The binder covers a largely helical surface of a tail assembly chaperone from Methylobacteriaceae: two helical stretches and the loop between them, where alanines, isoleucines and a phenylalanine lie among charged side chains. Every structure and binding outcome described here was computed, not measured.

Target sequence: MVAKKTEAGEKPAERAPVPALDLSAFDLQAEAERGATMPVLNPKTGAPTGATISVYGQDARGYRVTARRIADEIAANFDREPTDPDDALLLGRAREAAAAITGWDGIAVDGELVDCTTENAVEALRRYPWLADQVLTFIRSRGNFSAA

Starting binder: MEEILKETLEELEKLLEEMPDLDEDEVEEILEEVKELLKEYEKTGSEEKVYEKEKKVFKAKVEAGSLGLLSIGFMKIARGEVLKQIRKYRRKNR

Modelled complex:
């Protein structure tokens, strides 16, 4: 005889009682606002480089505030925006990633350490799109911000 | 007018294939603005008025927060395509 709940099912109540969903356990915006530190990986080998980038998660208010400020600058200088689709895509991805960056350590260009400003981040991520890709992938995974 | 709209949308659809990360709702919104810009040209015959309308619409969308940074790049491309097609139409119908 096979009971219909016999997978674990002869004890479904023992395994199943979930009194209530506590929404405070999943405050995704607060987790994203807290941020995380991303290891920068070598784009050829996948090995950690030792450099790090600190970022908001995609749900963070701080991310949206910075993105809004970048958009305002674009609007003020709209005629200076690239018209080539490849350039526009690279710049757009660089800006989206840069808006999430709150700090970095160990980032150099041409042998010189670079200060972490939004302007410098946009330029670096535009020039090195593999880094923008790492940032975007990292901020889009909510698990990176909940210790999962 | 129908010819300009069709050609404009065809070129933008080709470019969208190269920009897969764009938000579909934001793209649809931009394409509706393209249609409105071409209607403005049909009404006025004026590139300058199309340019002024586009600038006003873009500023309003930025202020409303309705477009992400990738979509703003596409809107720039879409504006360029509208102006290109208007100039092509002008030469053909001179």
């Amino acid at each position: 005889m096979v009971a219909k709940k016999t997978e674990a099912g002869e004890k479904p109540a023992e395994r199943a009682p979930v009194p209530a969903l506590d929404l405070s356990a999943f405050d995704l915006q607060a987790e994203a606002e807290r941020g995380a530190t991303m290891p920068v990986l070598n784009p050829k080998t996948g090995a950690p480089t030792g450099a790090t980038i600190s970022v908001y998660g995609q749900d963070a208010r701080g991310y949206r505030v910075t993105a809004r400020r970048i958009a305002d600058e674009i609007a003020a200088n709209f005629d200076r925006e690239p018209t080539d689709p490849d350039d526009a895509l690279l710049l757009g991805r660089a800006r989206e990633a840069a808006a999430a960056i709150t700090g970095w350590d160990g980032i150099a260009v041409d042998g010189e350490l670079v200060d972490c400003t939004t302007e410098n981040a946009v330029e670096a991520l535009r020039r090195y799109p593999w880094l923008a890709d790492q940032v975007l992938t990292f901020i889009r995974s909510r698990g990176n911000f909940s210790a999962a | 007018m129908e010819e300009i709209l069709k050609e404009t949308l065809e070129e933008l659809e080709k470019l969208l294939e190269e920009m897969p990360d764009l938000d579909e709702d934001e793209v649809e919104e931009i394409l509706e603005e393209v249609k409105e810009l071409l209607k403005e040209y049909e009404k006025t015959g004026s590139e300058e008025k199309v340019y002024e309308k586009e600038k006003k619409v873009f500023k309003a969308k930025v202020e409303a927060g309705s477009l992400g940074l990738l979509s703003i790049g596409f809107m720039k491309i879409a504006r360029g395509e509208v102006l290109k097609q208007i100039r092509k139409y002008r030469r053909k119908n001179r």

Helices 3 and 4 of the binder supplied most of the starting interface, with help from helix 1 and the following loop. Each variant was compared with its parent, the best design up to that point.

## Variant 1: Val62Ile

Val62Ile left predicted binding essentially unchanged and was not kept. Like valine, isoleucine at this helix 3 position rested against the target's Ala71 and Ala75, so an extra carbon apparently fitted. Elsewhere, binder Tyr51 lost its hydrogen bond to target Asp79.

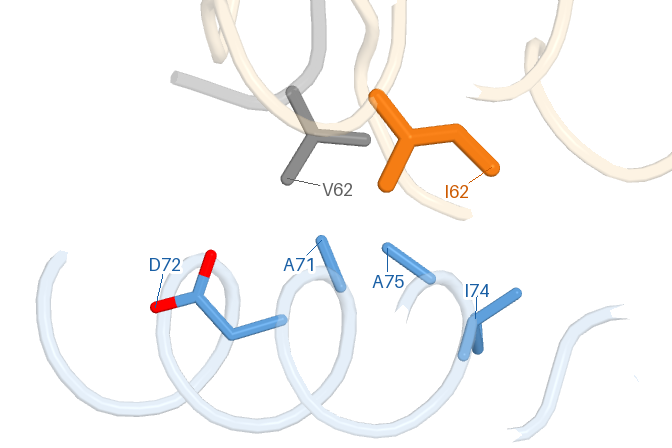
Val62Ile, with the old side chain in gray, the new one in orange, and target Ala71, Asp72, Ile74 and Ala75 in blue. Dashes in these pictures mark polar contacts in a single prediction; the text counts only contacts that most of the models share.

## Variant 2: Val62Arg

Val62Arg was predicted to weaken binding, and valine stayed. The complex could not be modelled reliably, but a long, charged side chain is plausibly a poor match for the target alanines that valine covered.

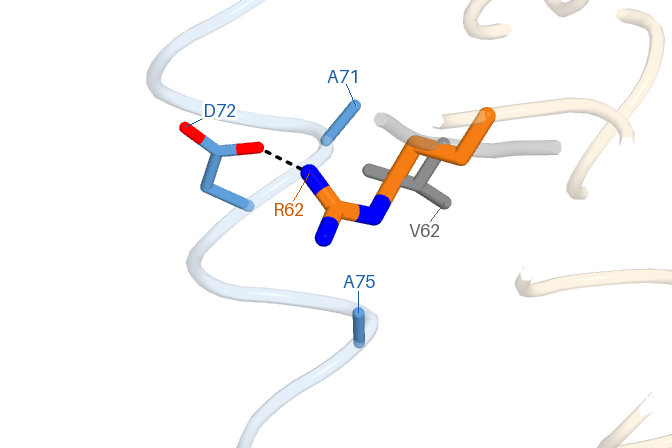
Val62Arg beside target Ala71, Asp72 and Ala75.

## Variant 3: Leu70Ser

Leu70Ser, in helix 4, was predicted to be tolerated, with no gain to carry forward. Leucine had lain against target Gly92 and Arg93, whereas serine hydrogen-bonded to target Glu96. That bond may have offset the lost packing and the loss of binder Asp21's salt bridge to Arg93.

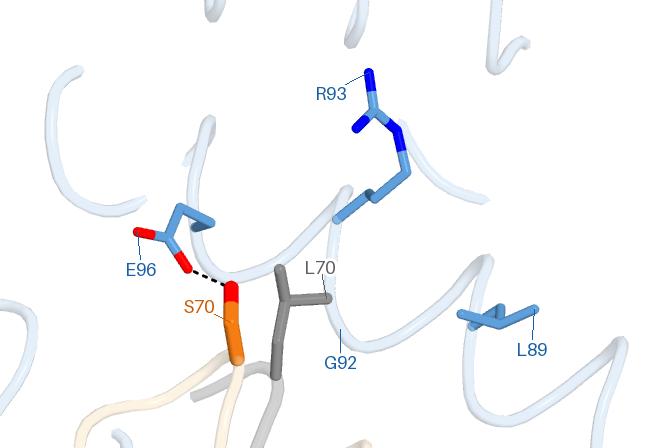
Leu70Ser with target Leu89, Gly92, Arg93 and Glu96.

## Variant 4: Leu70Gln

Leu70Gln came out far ahead in the prediction and became the parent. Glutamine kept leucine's contacts with target Gly92 and Arg93 while also touching and hydrogen-bonding to Glu96. It probably suited the site by combining enough length to pack with a polar tip. Binder Tyr51 also gained contact with target Phe78.

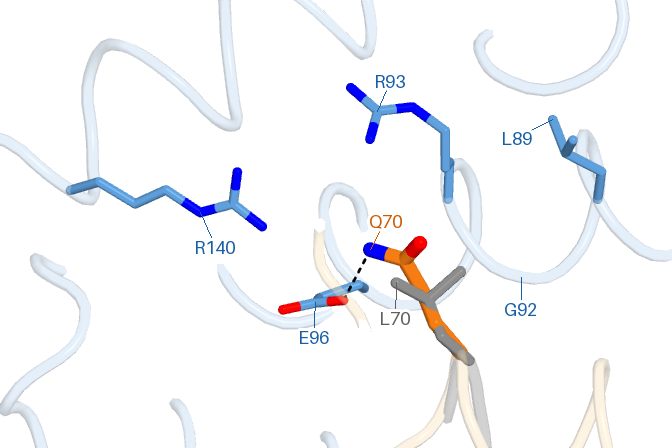
Leu70Gln near target Gly92, Arg93, Glu96 and Arg140.

## Variant 5: Glu18Lys + Ile77Val

With Glu18Lys + Ile77Val the modelled interaction got stronger, and both edits were kept. In helix 1, lysine turned a like-charge approach to target Asp86 into a salt bridge. In helix 4, valine touched target Thr83 and Pro85, where isoleucine had touched Pro85 and Ala88. This comparison alone could not apportion the credit.

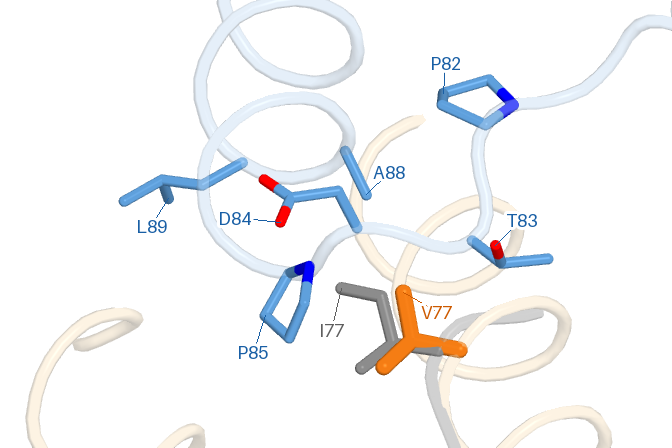
Ile77Val with target Thr83, Pro85 and Ala88.

## Variant 6: Glu54Tyr + Gln70Asn

Glu54Tyr + Gln70Asn gave a much poorer predicted binder and was dropped. In the parent, Glu54 of helix 3 leaned on target Phe78, and Gln70 engaged target Gly92, Arg93 and Glu96. The variant's placement was too uncertain to read new contacts, and either edit could have been responsible.

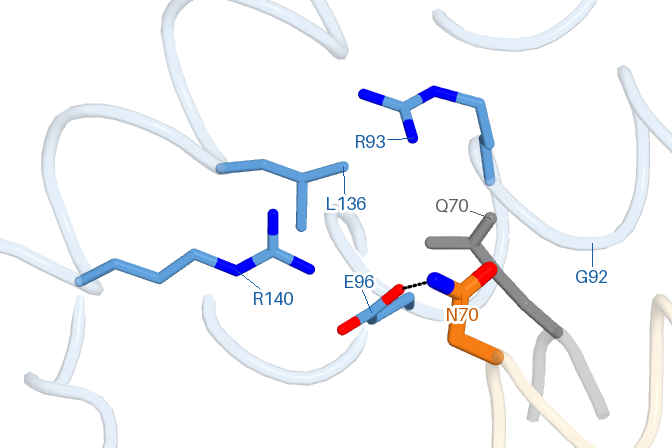
Gln70Asn from the paired edit, with target Gly92, Arg93 and Glu96.

## Variant 7: Gln70Asn

Gln70Asn alone was predicted to be severely damaging, so glutamine remained. Asparagine hydrogen-bonded to target Glu96 and the backbone of Arg93 but lost glutamine's packing, suggesting that an amide on a shorter stem was not enough. This edit could account for the previous result, though that did not clear Glu54Tyr.

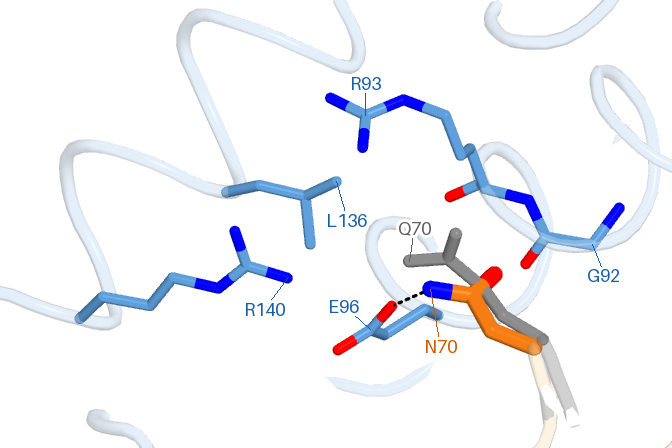
Gln70Asn alone, with target Gly92, Arg93 and Glu96.

## Variant 8: Lys18Glu

Lys18Glu came out level in the prediction, and the parent kept lysine. The reversal swapped the salt bridge with target Asp86 for the original like-charge pairing at no evident cost. By inference, Ile77Val had supplied most of the gain in variant 5.

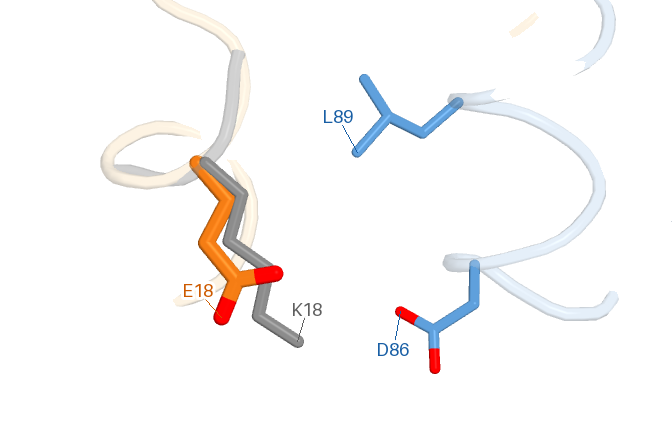
Lys18Glu beside target Asp86 and Leu89.

## Variant 9: Leu15Val

Leu15Val was predicted to strengthen binding and was carried forward. Both side chains reached target Pro85 from helix 1, while binder Lys76 gained contact with target Thr83. The smaller residue may have let the target's loop settle more closely against the binder.

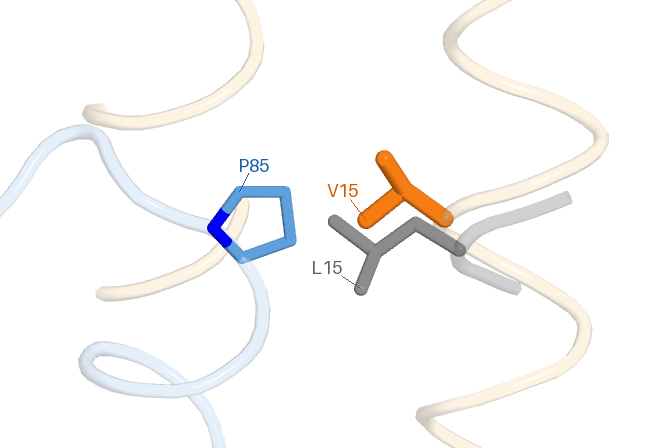
Leu15Val next to target Pro85.

## Variant 10: Glu63Asp

Glu63Asp made little difference to predicted binding and was not adopted. This helix 3 position lost a backbone hydrogen bond with target Arg68, and aspartate sat near the like-charged target Asp72. Both changes look unfavorable, so the contacts did not explain the tolerance.

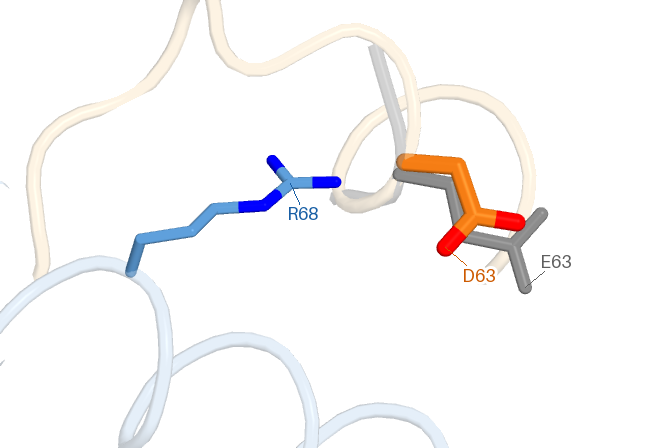
Glu63Asp with target Arg68.

## Variant 11: Glu54Val

Glu54Val fell far behind in the prediction and was discarded. Glutamate had touched target Phe78, but valine made no lasting target contact. Binder Tyr51 and Lys55 also came away from Phe78, and binder Lys59 from target Ala75, suggesting a wider disturbance of helix 3. Binder Arg79 gained contact with Phe78 and a salt bridge to target Asp79, evidently too little to compensate.

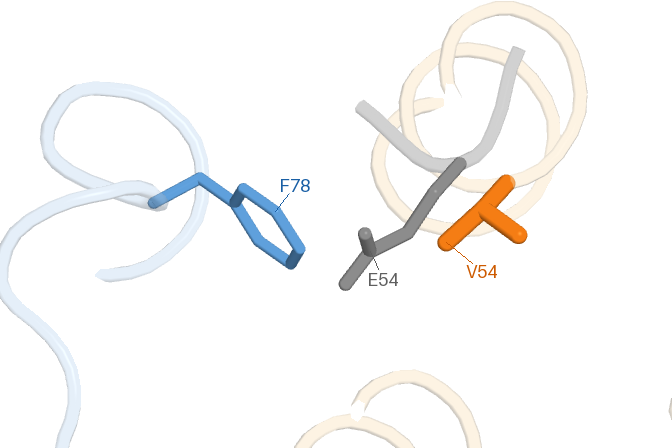
Glu54Val beside target Phe78.

## Variant 12: Ala64Arg + Leu69Val

Ala64Arg + Leu69Val weakened the modelled interaction, and neither edit was kept. Alanine in helix 3 had grazed target Arg68, while arginine found no stable partner. In helix 4, valine retained leucine's contacts with target Ile70, Ala71 and Arg95 but exchanged Ala67 for Ile74. Around target Phe78, binder Ile72 and Met75 made contact as Tyr51 and Glu54 lost it, and Tyr51 also lost its bond to target Asp79. Neither edit could be blamed individually.

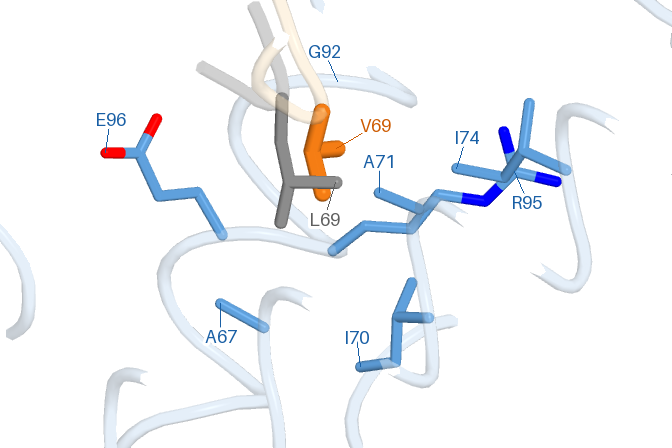
Leu69Val among target Ala67, Ile70, Ala71, Ile74 and Arg95.

## Variant 13: Lys55His

Lys55His was a poorer predicted binder, so the parent stood. From helix 3, lysine had lain against target Phe78 and formed a salt bridge with Asp79. Histidine only brushed Asp79, probably because it is shorter and mostly uncharged. Binder Tyr51 and Lys59 also lost their packing against the target.

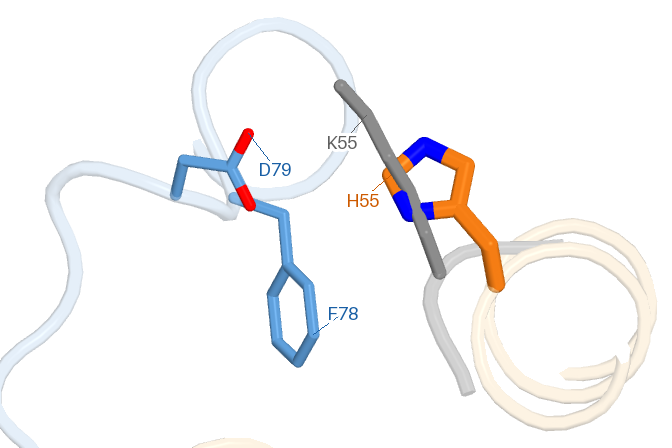
Lys55His with target Phe78 and Asp79.

## Variant 14: Arg79Phe

Arg79Phe was predicted to be advantageous and joined the parent. Neither side chain at this helix 4 position touched the target consistently. Binder Met19 gained contact with target Ala88, while binder Glu54 and Lys59 lost theirs with Phe78 and Ala75, respectively. These shifts did not explain the gain, which may have been indirect.

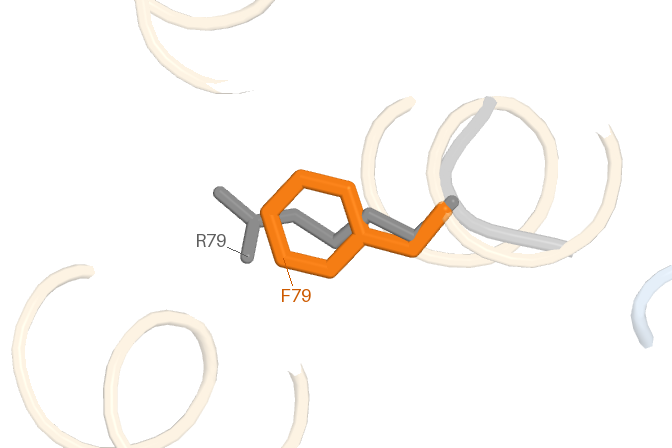
Arg79Phe, with no target residue near enough to be drawn.

## Variant 15: Lys76Leu + Gly80Tyr

Lys76Leu + Gly80Tyr, both in helix 4, was predicted to weaken binding greatly and was set aside. Leucine still touched target Phe78 and Glu81 but could not make lysine's hydrogen bonds to their backbones. Tyrosine pressed against target Thr83, which glycine had only skimmed, and binder positions 76 and 77 lost contact with it. Missing bonds, added bulk or both may have been responsible.

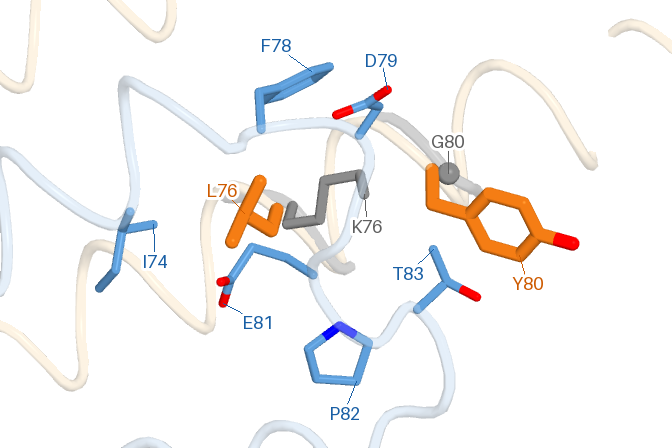
Lys76Leu + Gly80Tyr with target Phe78, Glu81 and Thr83.

## Variant 16: Val62Tyr

With Val62Tyr the modelled interaction got much weaker, and valine was retained. Tyrosine kept contact with target Ala75 and reached Asp72, but lost Ala71 and the backbone hydrogen bond with Arg68. The ring was probably too large for this close approach between helices.

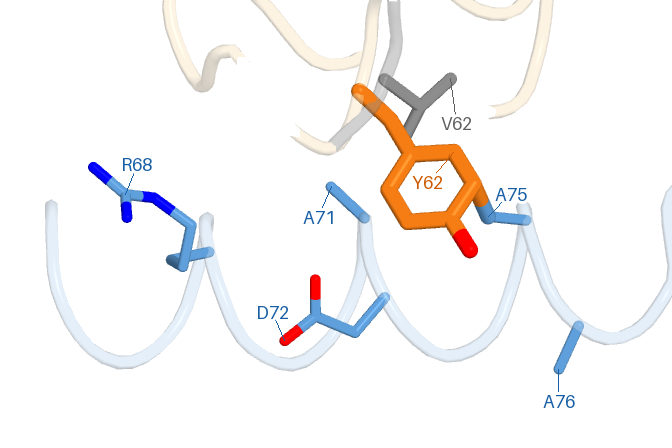
Val62Tyr near target Arg68, Ala71, Asp72 and Ala75.

## The final design

The best design was variant 14, carrying Leu15Val + Glu18Lys + Leu70Gln + Ile77Val + Arg79Phe. It came out far ahead of the start in the prediction, with a confidently modelled interface.

Final binder: MEEILKETLEELEKVLEKMPDLDEDEVEEILEEVKELLKEYEKTGSEEKVYEKEKKVFKAKVEAGSLGLQSIGFMKVAFGEVLKQIRKYRRKNR

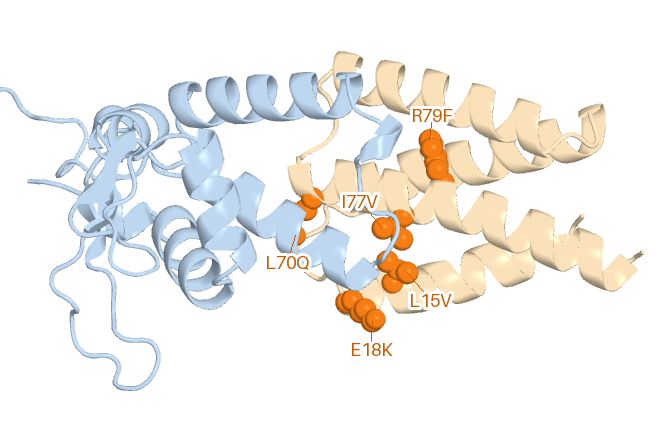
The final complex, with the target in pale blue, the binder in pale orange and side chains that differ from the start as orange spheres.

The predictions favored glutamine at binder position 70, where it both packed against target Gly92 and Arg93 and bonded to Glu96. Leucine, serine and asparagine each did only part of that job. Over target Ala71 and Ala75, they favored a compact nonpolar residue at binder position 62, valine or isoleucine, and disfavored arginine and tyrosine. Binder Phe58, Leu69 and Ile72 completed this hydrophobic face, though none was edited alone.

Around target Phe78 and the following loop, the models favored keeping binder Glu54, Lys55 and probably Lys76, and several setbacks coincided with lost contacts from binder Tyr51. Valine suited binder position 15 and probably 77, beside target Pro85, and phenylalanine was preferred to arginine at binder position 79. The charge at binder position 18 mattered little. The changes to avoid, on these predictions, were adding a bulky residue over the target's alanines and shortening the long polar side chains that combined packing with hydrogen bonds or salt bridges.